A nanobody against the putative acyl carrier protein IacP

A serine set between an aspartate and a leucine was the landmark of this site on IacP, a putative acyl carrier protein from Tautonia. In that family, such a serine typically carries the phosphopantetheine arm. The binder was a 119-residue nanobody, numbered here sequentially rather than by an antibody scheme. Every structure and binding outcome below was predicted, and none was measured.

Target sequence: MSDQDLLSSVSGAIRSCSEVARDLAIDPHSRLVEDLSLDSLDLVAVMMHLQDEHAIELDLDAVPGFEVVSDLMTELARQVRPRAA

Starting nanobody: QVQLVESGGGLVQAGGSLRLSCAASGSIFSDNVMGWYRQAPGKQRELVAAISTSGTTLYADSVKGRFTISRDNAKNTVYLQMNSLKPGDTAVYYCNLMEPGSSGYEFYWGQGTQVTVSS

A model of the two together, with the target as the first chain:
């Protein structure tokens, strides 16, 4: 997936799961908590949305490092990447 | 620093019930999400159920209608009532607390409690 496709997917999930963020500008630098007001339940819902959309499982151990939209894009890109073998 | 202590796991026959409890202690943000995740051998850890301090819940489709999550905010304790248990519910169940931090989210895990459902 391109960076533009990743951003579109992640921003779509955020807008679907948060009424506050629906009307906000979302870009890779947007801070999940400070800019988009995503609480912990919102983040869980966003991750479930992305897992269903792409038929993947996101790595829960990566979540403590999520601060900005690009962190979600990077994790999504890792999980949709073709097989290791 | 947040600490989570689980209890209530064990061995049960299919169709039976168990109730899991998890008490959180330490410096906890007032708006948080507590929940239960499970990991079967050879599988990734998956969400079972989550509940916010306001009482909003999420459930995995595989447990909906059989499991009920609840919480006591005064005790920072979350409960999972598991009914109509199936062998496919066999896993280590982990309590989780998630809260906003100054630079993202903080995730805290319990030690895990084994649930084994025999046929």
């Amino acid at each position: 997936m391109s960076d533009q496709d990743l951003l579109s997917s992640v921003s779509g999930a955020i807008r679907s799961c948060s009424e506050v963020a629906r009307d906000l500008a979302i870009d890779p630098h947007s801070r999940l908590v400070e800019d988009l007001s995503l609480d912990s339940l919102d983040l869980v819902a966003v991750m479930m949305h992305l897992q269903d959309e792409h038929a993947i499982e996101l790595d829960l151990d990566a979540v403590p490092g999520f601060e900005v939209v690009s962190d979600l894009m990077t994790e999504l890109a890792r999980q949709v990447r073709p097989r290791a073998a | 620093q947040v600490q989570l202590v689980e209890s209530g796991g064990g061995l049960v026959q299919a169709g039976g019930s168990l109730r899991l409890s998890c008490a959180a202690s330490g410096s906890i943000f007032s708006d948080n999400v507590m929940g239960w995740y499970r990991q079967a051998p050879g599988k990734q850890r998956e969400l079972v159920a989550a509940i916010s301090t306001s009482g909003t819940t999420l459930y995995a489709d595989s447990v909906k209608g059989r499991f009920t999550i609840s919480r006591d905010n005064a005790k920072n304790t979350v409960y999972l009532q598991m009914n109509s248990l199936k062998p496919g519910d066999t896993a280590v169940y982990y309590c989780n607390l998630m809260e906003p931090g100054s630079s993202g989210y903080e995730f805290y895990w319990g030690q895990g409690t084994q649930v084994t459902v025999s046929s």

The serine, Ser40, lay in a helix with Leu41, Leu43, Val44 and Met48. At the start, the nanobody's Val33 (CDR1) touched Ser40 and Leu41, while Thr56 and Leu58 (CDR2) met Leu41. From CDR3, Met98 and Tyr105 rested against Ser40 and Leu43, and Phe107 against Val63. Framework residues reached Val44, Met48, Glu57 and Leu60. Each candidate was made from the best design so far and compared with it; all mutations were in the nanobody.

The first candidate combined Glu99→Asn, Pro100→Trp, Ser103→Lys and Tyr105→Phe in CDR3 and was predicted to bind worse. Tyr105 had lain against the target's Val33, Asp39, Ser40 and Leu43 and hydrogen-bonded to the Leu38 backbone; the other three had only grazed the surface. No reliable pose emerged, and no single mutation could be blamed.

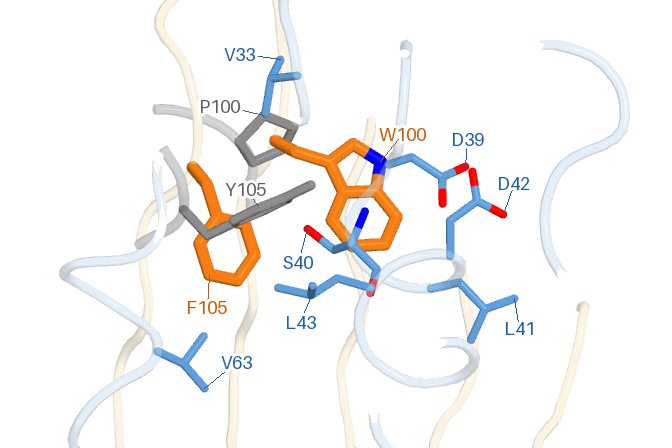
Tyr105→Phe and Pro100→Trp overlaid on the earlier pose near target Asp39, Ser40 and Leu43, with old side chains gray, new ones orange and target residues blue. Dashes in these pictures mark polar contacts in a single prediction; the description keeps to bonds found in a majority of the models.

Leu58→Pro with Pro100→Ala came out level in the prediction. Pro58 kept the Leu41 contact and added Met48, and the Ala100 backbone hydrogen-bonded to Ser40. Possibly offsetting this, Tyr105 lost Ser40, and the nanobody's Glu46 and Asp61 approached the similarly charged target residues Glu57 and Asp52.

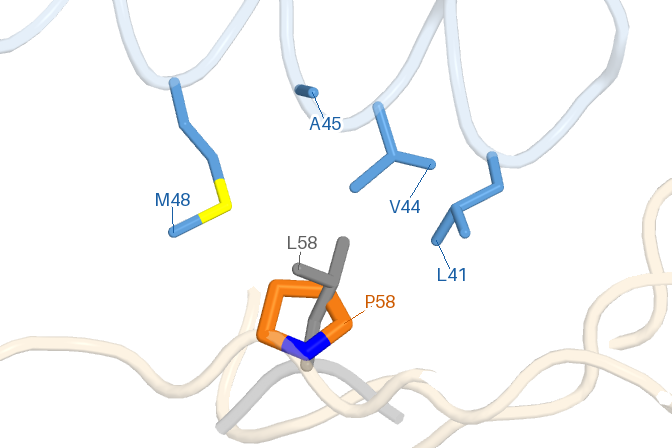
Leu58→Pro beside target Leu41, Val44 and Met48.

Gly104→Thr left predicted affinity about the same. Glycine had brushed the target's Phe66 and Glu67, whereas threonine settled against Glu67, and Phe107 gained Pro64. The extra contact at this edge brought no evident benefit.

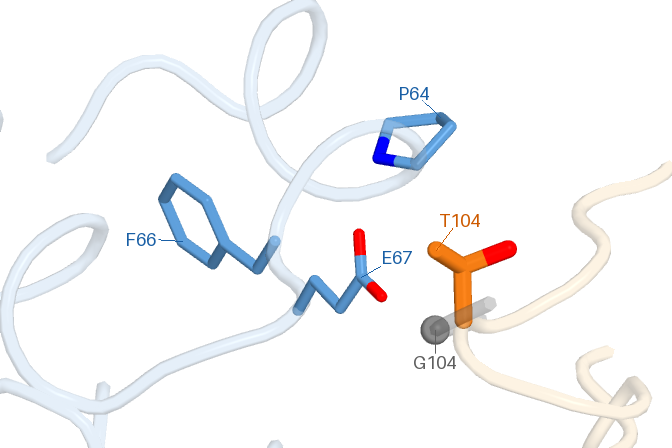
Gly104→Thr near target Pro64, Phe66 and Glu67.

Ser52→Tyr, in CDR2, came out behind in the prediction. The serine had made no steady contact, yet the mutant could not be docked with confidence. There may have been too little room for a ring so near the Ser40 helix.

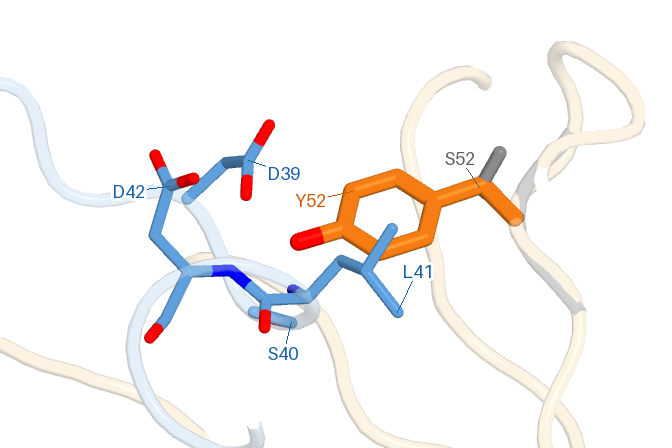
Ser52→Tyr overlaid on the earlier pose near target Asp39, Ser40 and Leu41.

With Leu58→Ile, Ser103→Gly, Tyr105→Gly and Phe107→Leu, predicted affinity was lower, and no dependable complex was found. Removing the widely engaged Tyr105 side chain was a plausible cause, though the residues facing Leu41 and Val63 had changed too.

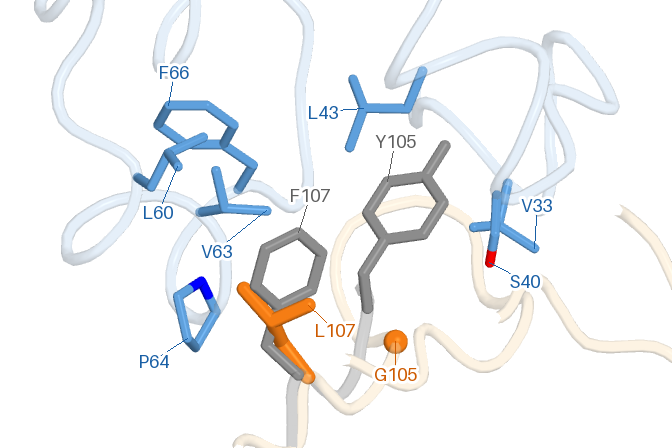
Tyr105→Gly and Phe107→Leu overlaid on the earlier pose near target Ser40, Leu43 and Val63.

Ser103→Ala made no real difference to predicted binding. Serine had skimmed the target's Phe66 and Glu67, and alanine skimmed Glu34 and Glu67, suggesting that the hydroxyl contributed little.

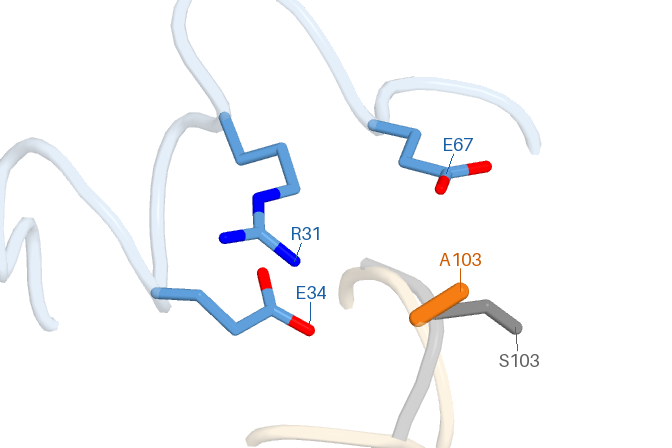
Ser103→Ala near target Arg31, Glu34 and Glu67.

Phe107→Trp was predicted to bind about as well. The larger ring held Val63 and extended to Leu60, and Ser103 gained a hydrogen bond to Glu67. This hydrophobic patch apparently accepted more bulk without rewarding it.

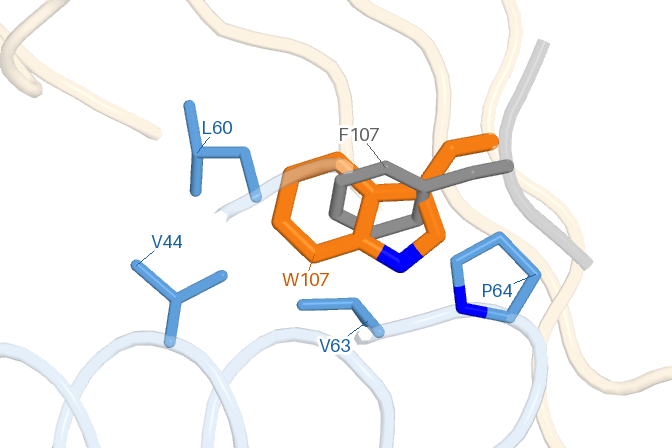
Phe107→Trp beside target Leu60, Val63 and Pro64.

Ser52→Leu with Tyr105→Asp was predicted to bind worse and gave no trustworthy pose. Aspartate would have put a negative charge where the ring had met Leu43 and Asp39, though added bulk at the previously unengaged position 52 might also have mattered.

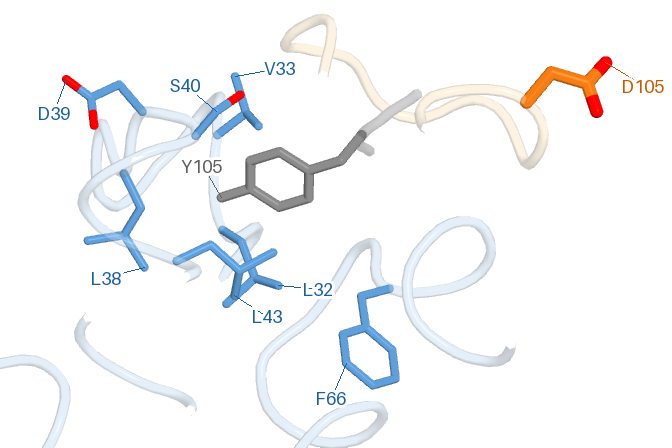
Tyr105→Asp overlaid on the earlier pose near target Asp39, Ser40 and Leu43.

Met98→Ile with Tyr105→Leu also fell behind in the prediction, with no settled binding mode. Both original residues had covered Ser40 and Leu43. The replacements were hydrophobic, so the loss suggested that shape mattered as well.

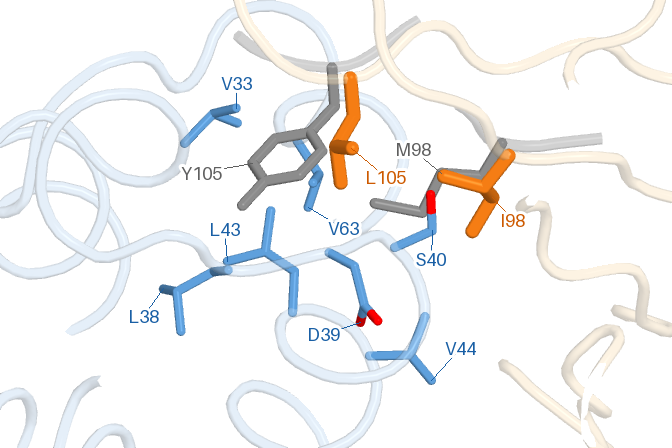
Met98→Ile and Tyr105→Leu near target Ser40, Leu43 and Val44.

Ser103→Gly with Phe107→Met came out far ahead in the prediction and became the best design so far. Gly103 remained peripheral, and Met107 touched Val63 as phenylalanine had. The framework's Arg45 gained Leu60, but these modest shifts did not explain so large a gain. Added flexibility may have helped CDR3 settle; neither mutation was tested alone.

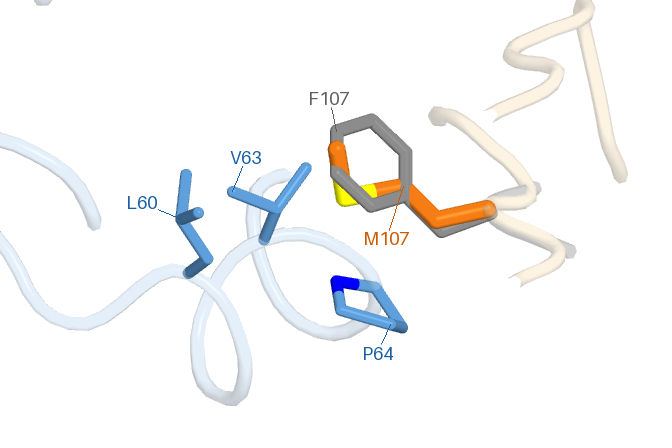
Phe107→Met beside target Leu60, Val63 and Pro64.

For Val33→Met, Met98→Ser, Pro100→His and Gly103→Lys together, predicted affinity was far lower. No credible pose remained to inspect. Two residues covering Ser40 had changed at once, position 33 growing and position 98 shrinking to a polar group, and either could have spoiled the fit.

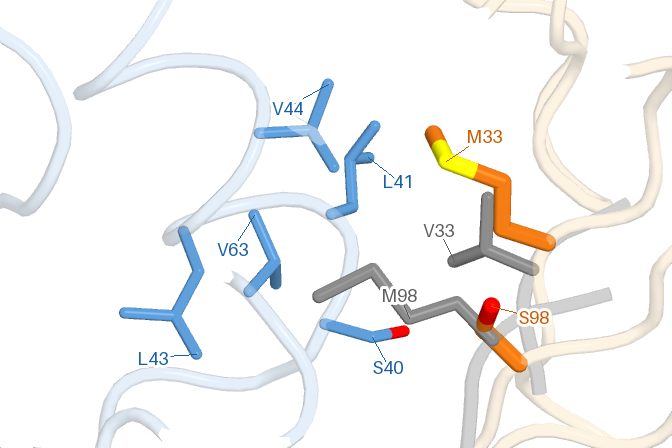
Val33→Met and Met98→Ser near target Ser40, Leu41 and Leu43.

Val33→Ala was predicted to bind better and was carried forward. Alanine still touched Ser40 and Leu41, while the nanobody's Ser52 now reached Leu41 and the Met98 backbone hydrogen-bonded to Ser40. The smaller side chain probably let the target helix sit closer.

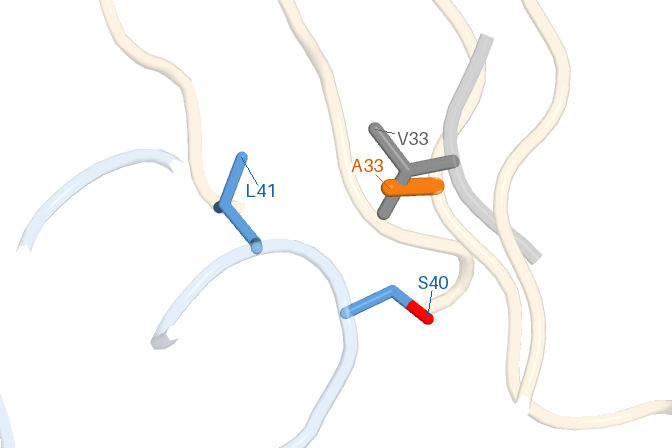
Val33→Ala against target Ser40 and Leu41.

Tyr105→Leu, on its own, came out far behind in the prediction. Tyrosine had by now been contacting the target's Leu32, Val33, Ser40 and Leu43 and bonding to the Leu38 backbone. Leucine kept only Leu43 and picked up Val63. It seemed too short to span the pocket as a ring did.

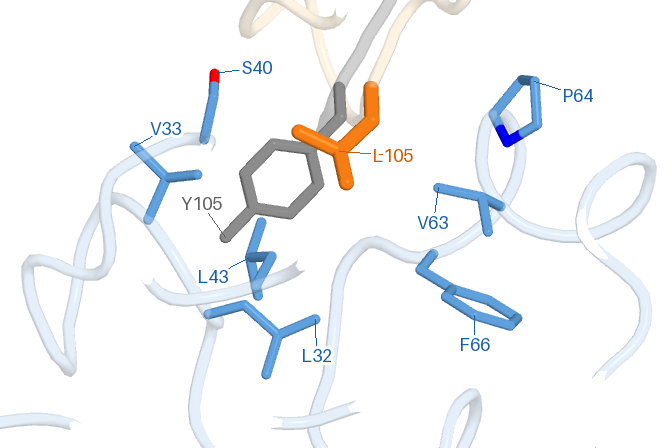
Tyr105→Leu among target Leu32, Val33, Leu43 and Val63.

Asp31→Tyr, in CDR1, left the binding prediction essentially unchanged. Neither residue made steady contact with the target, which fitted a position outside the interface.

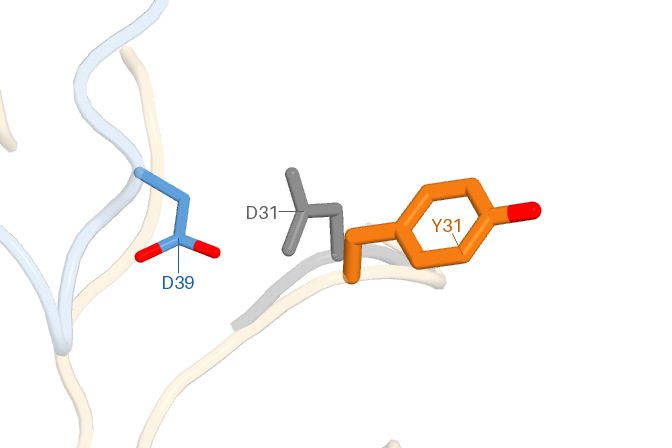
Asp31→Tyr with target Asp39.

Gly103→Tyr with Tyr105→Leu was predicted to bind far worse, and its placement was uncertain. A ring at position 103, which had only flanked Glu34 and Glu67, did not make up for the one removed from the pocket.

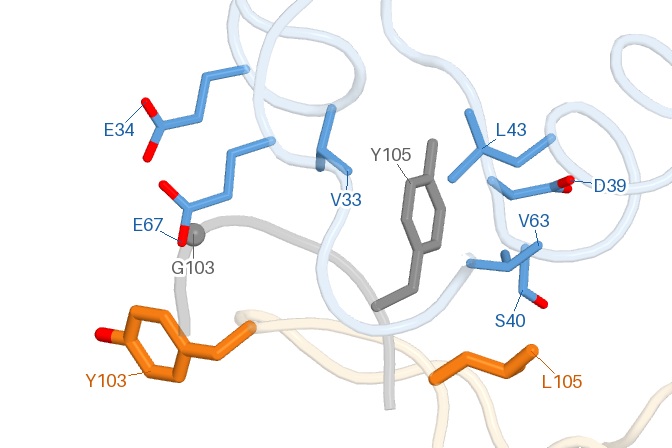
Gly103→Tyr and Tyr105→Leu near target Glu34, Leu43 and Glu67.

With Tyr105→Lys, predicted affinity was far lower, and no convincing complex formed. Lysine offered length, but presumably lacked the flat face to cover the target's Leu32, Val33 and Leu43, and its charge would have been costly to bury there.

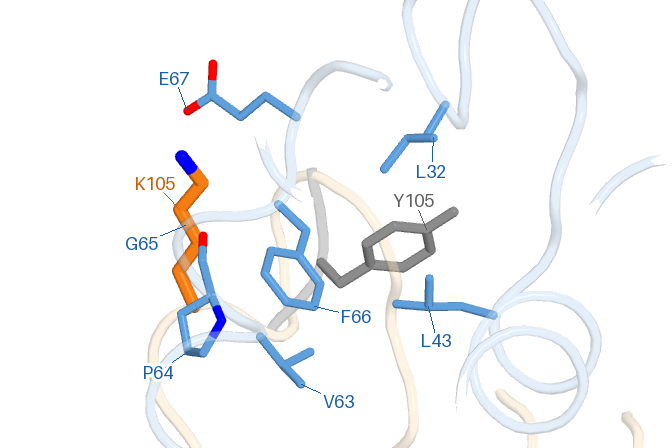
Tyr105→Lys overlaid on the earlier pose near target Leu32, Leu43 and Phe66.

Thr57→Leu with Leu58→Val, in CDR2, came out behind in the prediction. Position 57 stayed marginal to Leu41. Leu58 had stretched across Leu41, Val44, Ala45 and Met48, but valine lost Val44 and Ala45, and the framework's Gln44 lost Glu57. Thinner coverage of the helix was a likely contributor.

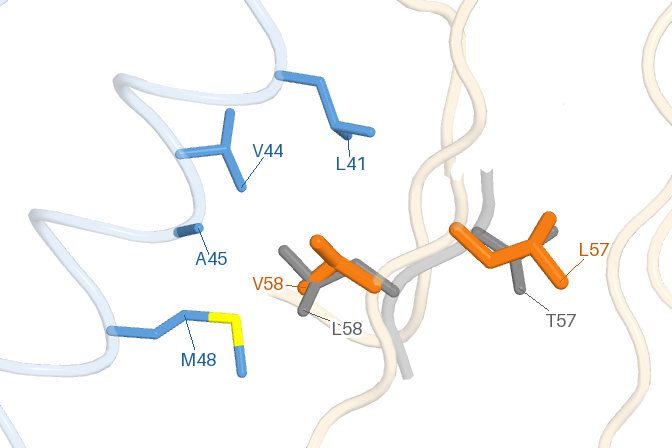
Thr57→Leu and Leu58→Val beside target Leu41, Val44, Ala45 and Met48.

Met98→Leu, Glu99→Asp, Gly104→Lys and Tyr105→Phe together were predicted to bind better and were kept. Leu98 preserved methionine's contacts, while Asp99 gave up a backbone hydrogen bond to Ser40. Lys104 lay against Glu67, a complementary charge. Phe105 lost the bond to Leu38 but retained tyrosine's packing, added Asp39 and Phe66, and paired its backbone with those of Gly65 and Phe66. Elsewhere, Met107 gained Pro64 and Leu58 lost Leu41. The credit could not be divided, but the tyrosine hydroxyl was evidently dispensable in this setting.

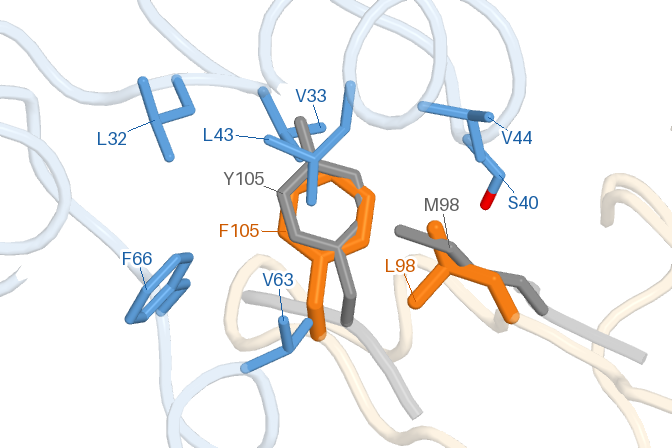
Met98→Leu and Tyr105→Phe among target Leu32, Ser40, Leu43 and Phe66.

That candidate was the best overall, with a confidently modelled interface and far higher predicted affinity than the start. It carried Val33→Ala, Met98→Leu, Glu99→Asp, Ser103→Gly, Gly104→Lys, Tyr105→Phe and Phe107→Met.

Final nanobody: QVQLVESGGGLVQAGGSLRLSCAASGSIFSDNAMGWYRQAPGKQRELVAAISTSGTTLYADSVKGRFTISRDNAKNTVYLQMNSLKPGDTAVYYCNLLDPGSGKFEMYWGQGTQVTVSS

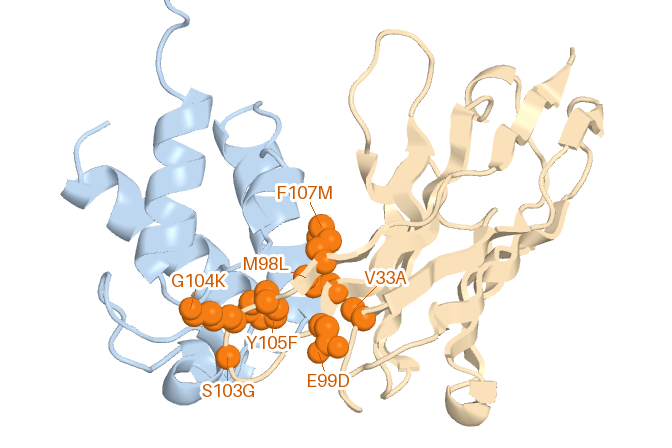
The whole final complex, with the target pale blue, the nanobody pale orange and side chains that differ from the start as orange spheres.

The predictions favored an aromatic ring at nanobody position 105, filling the pocket bounded by the target's Leu32, Val33, Ser40, Leu43 and Phe66. Around Ser40 and Leu41 they favored small residues, alanine at 33 and serine at 52, with leucine or methionine at 98 covering Leu43 and bonding to Ser40 through its backbone. Leucine at 58 suited the hydrophobic face of the helix, and the framework's Tyr37 and Trp109 covered Leu60. Methionine at 107, against Val63 and Pro64, was favored together with glycine at 103, and lysine at 104 suited Glu67 as part of a group. The clearest things to avoid were an aliphatic or charged residue at 105 and a bulky ring at 52, with a weaker warning against valine at 58.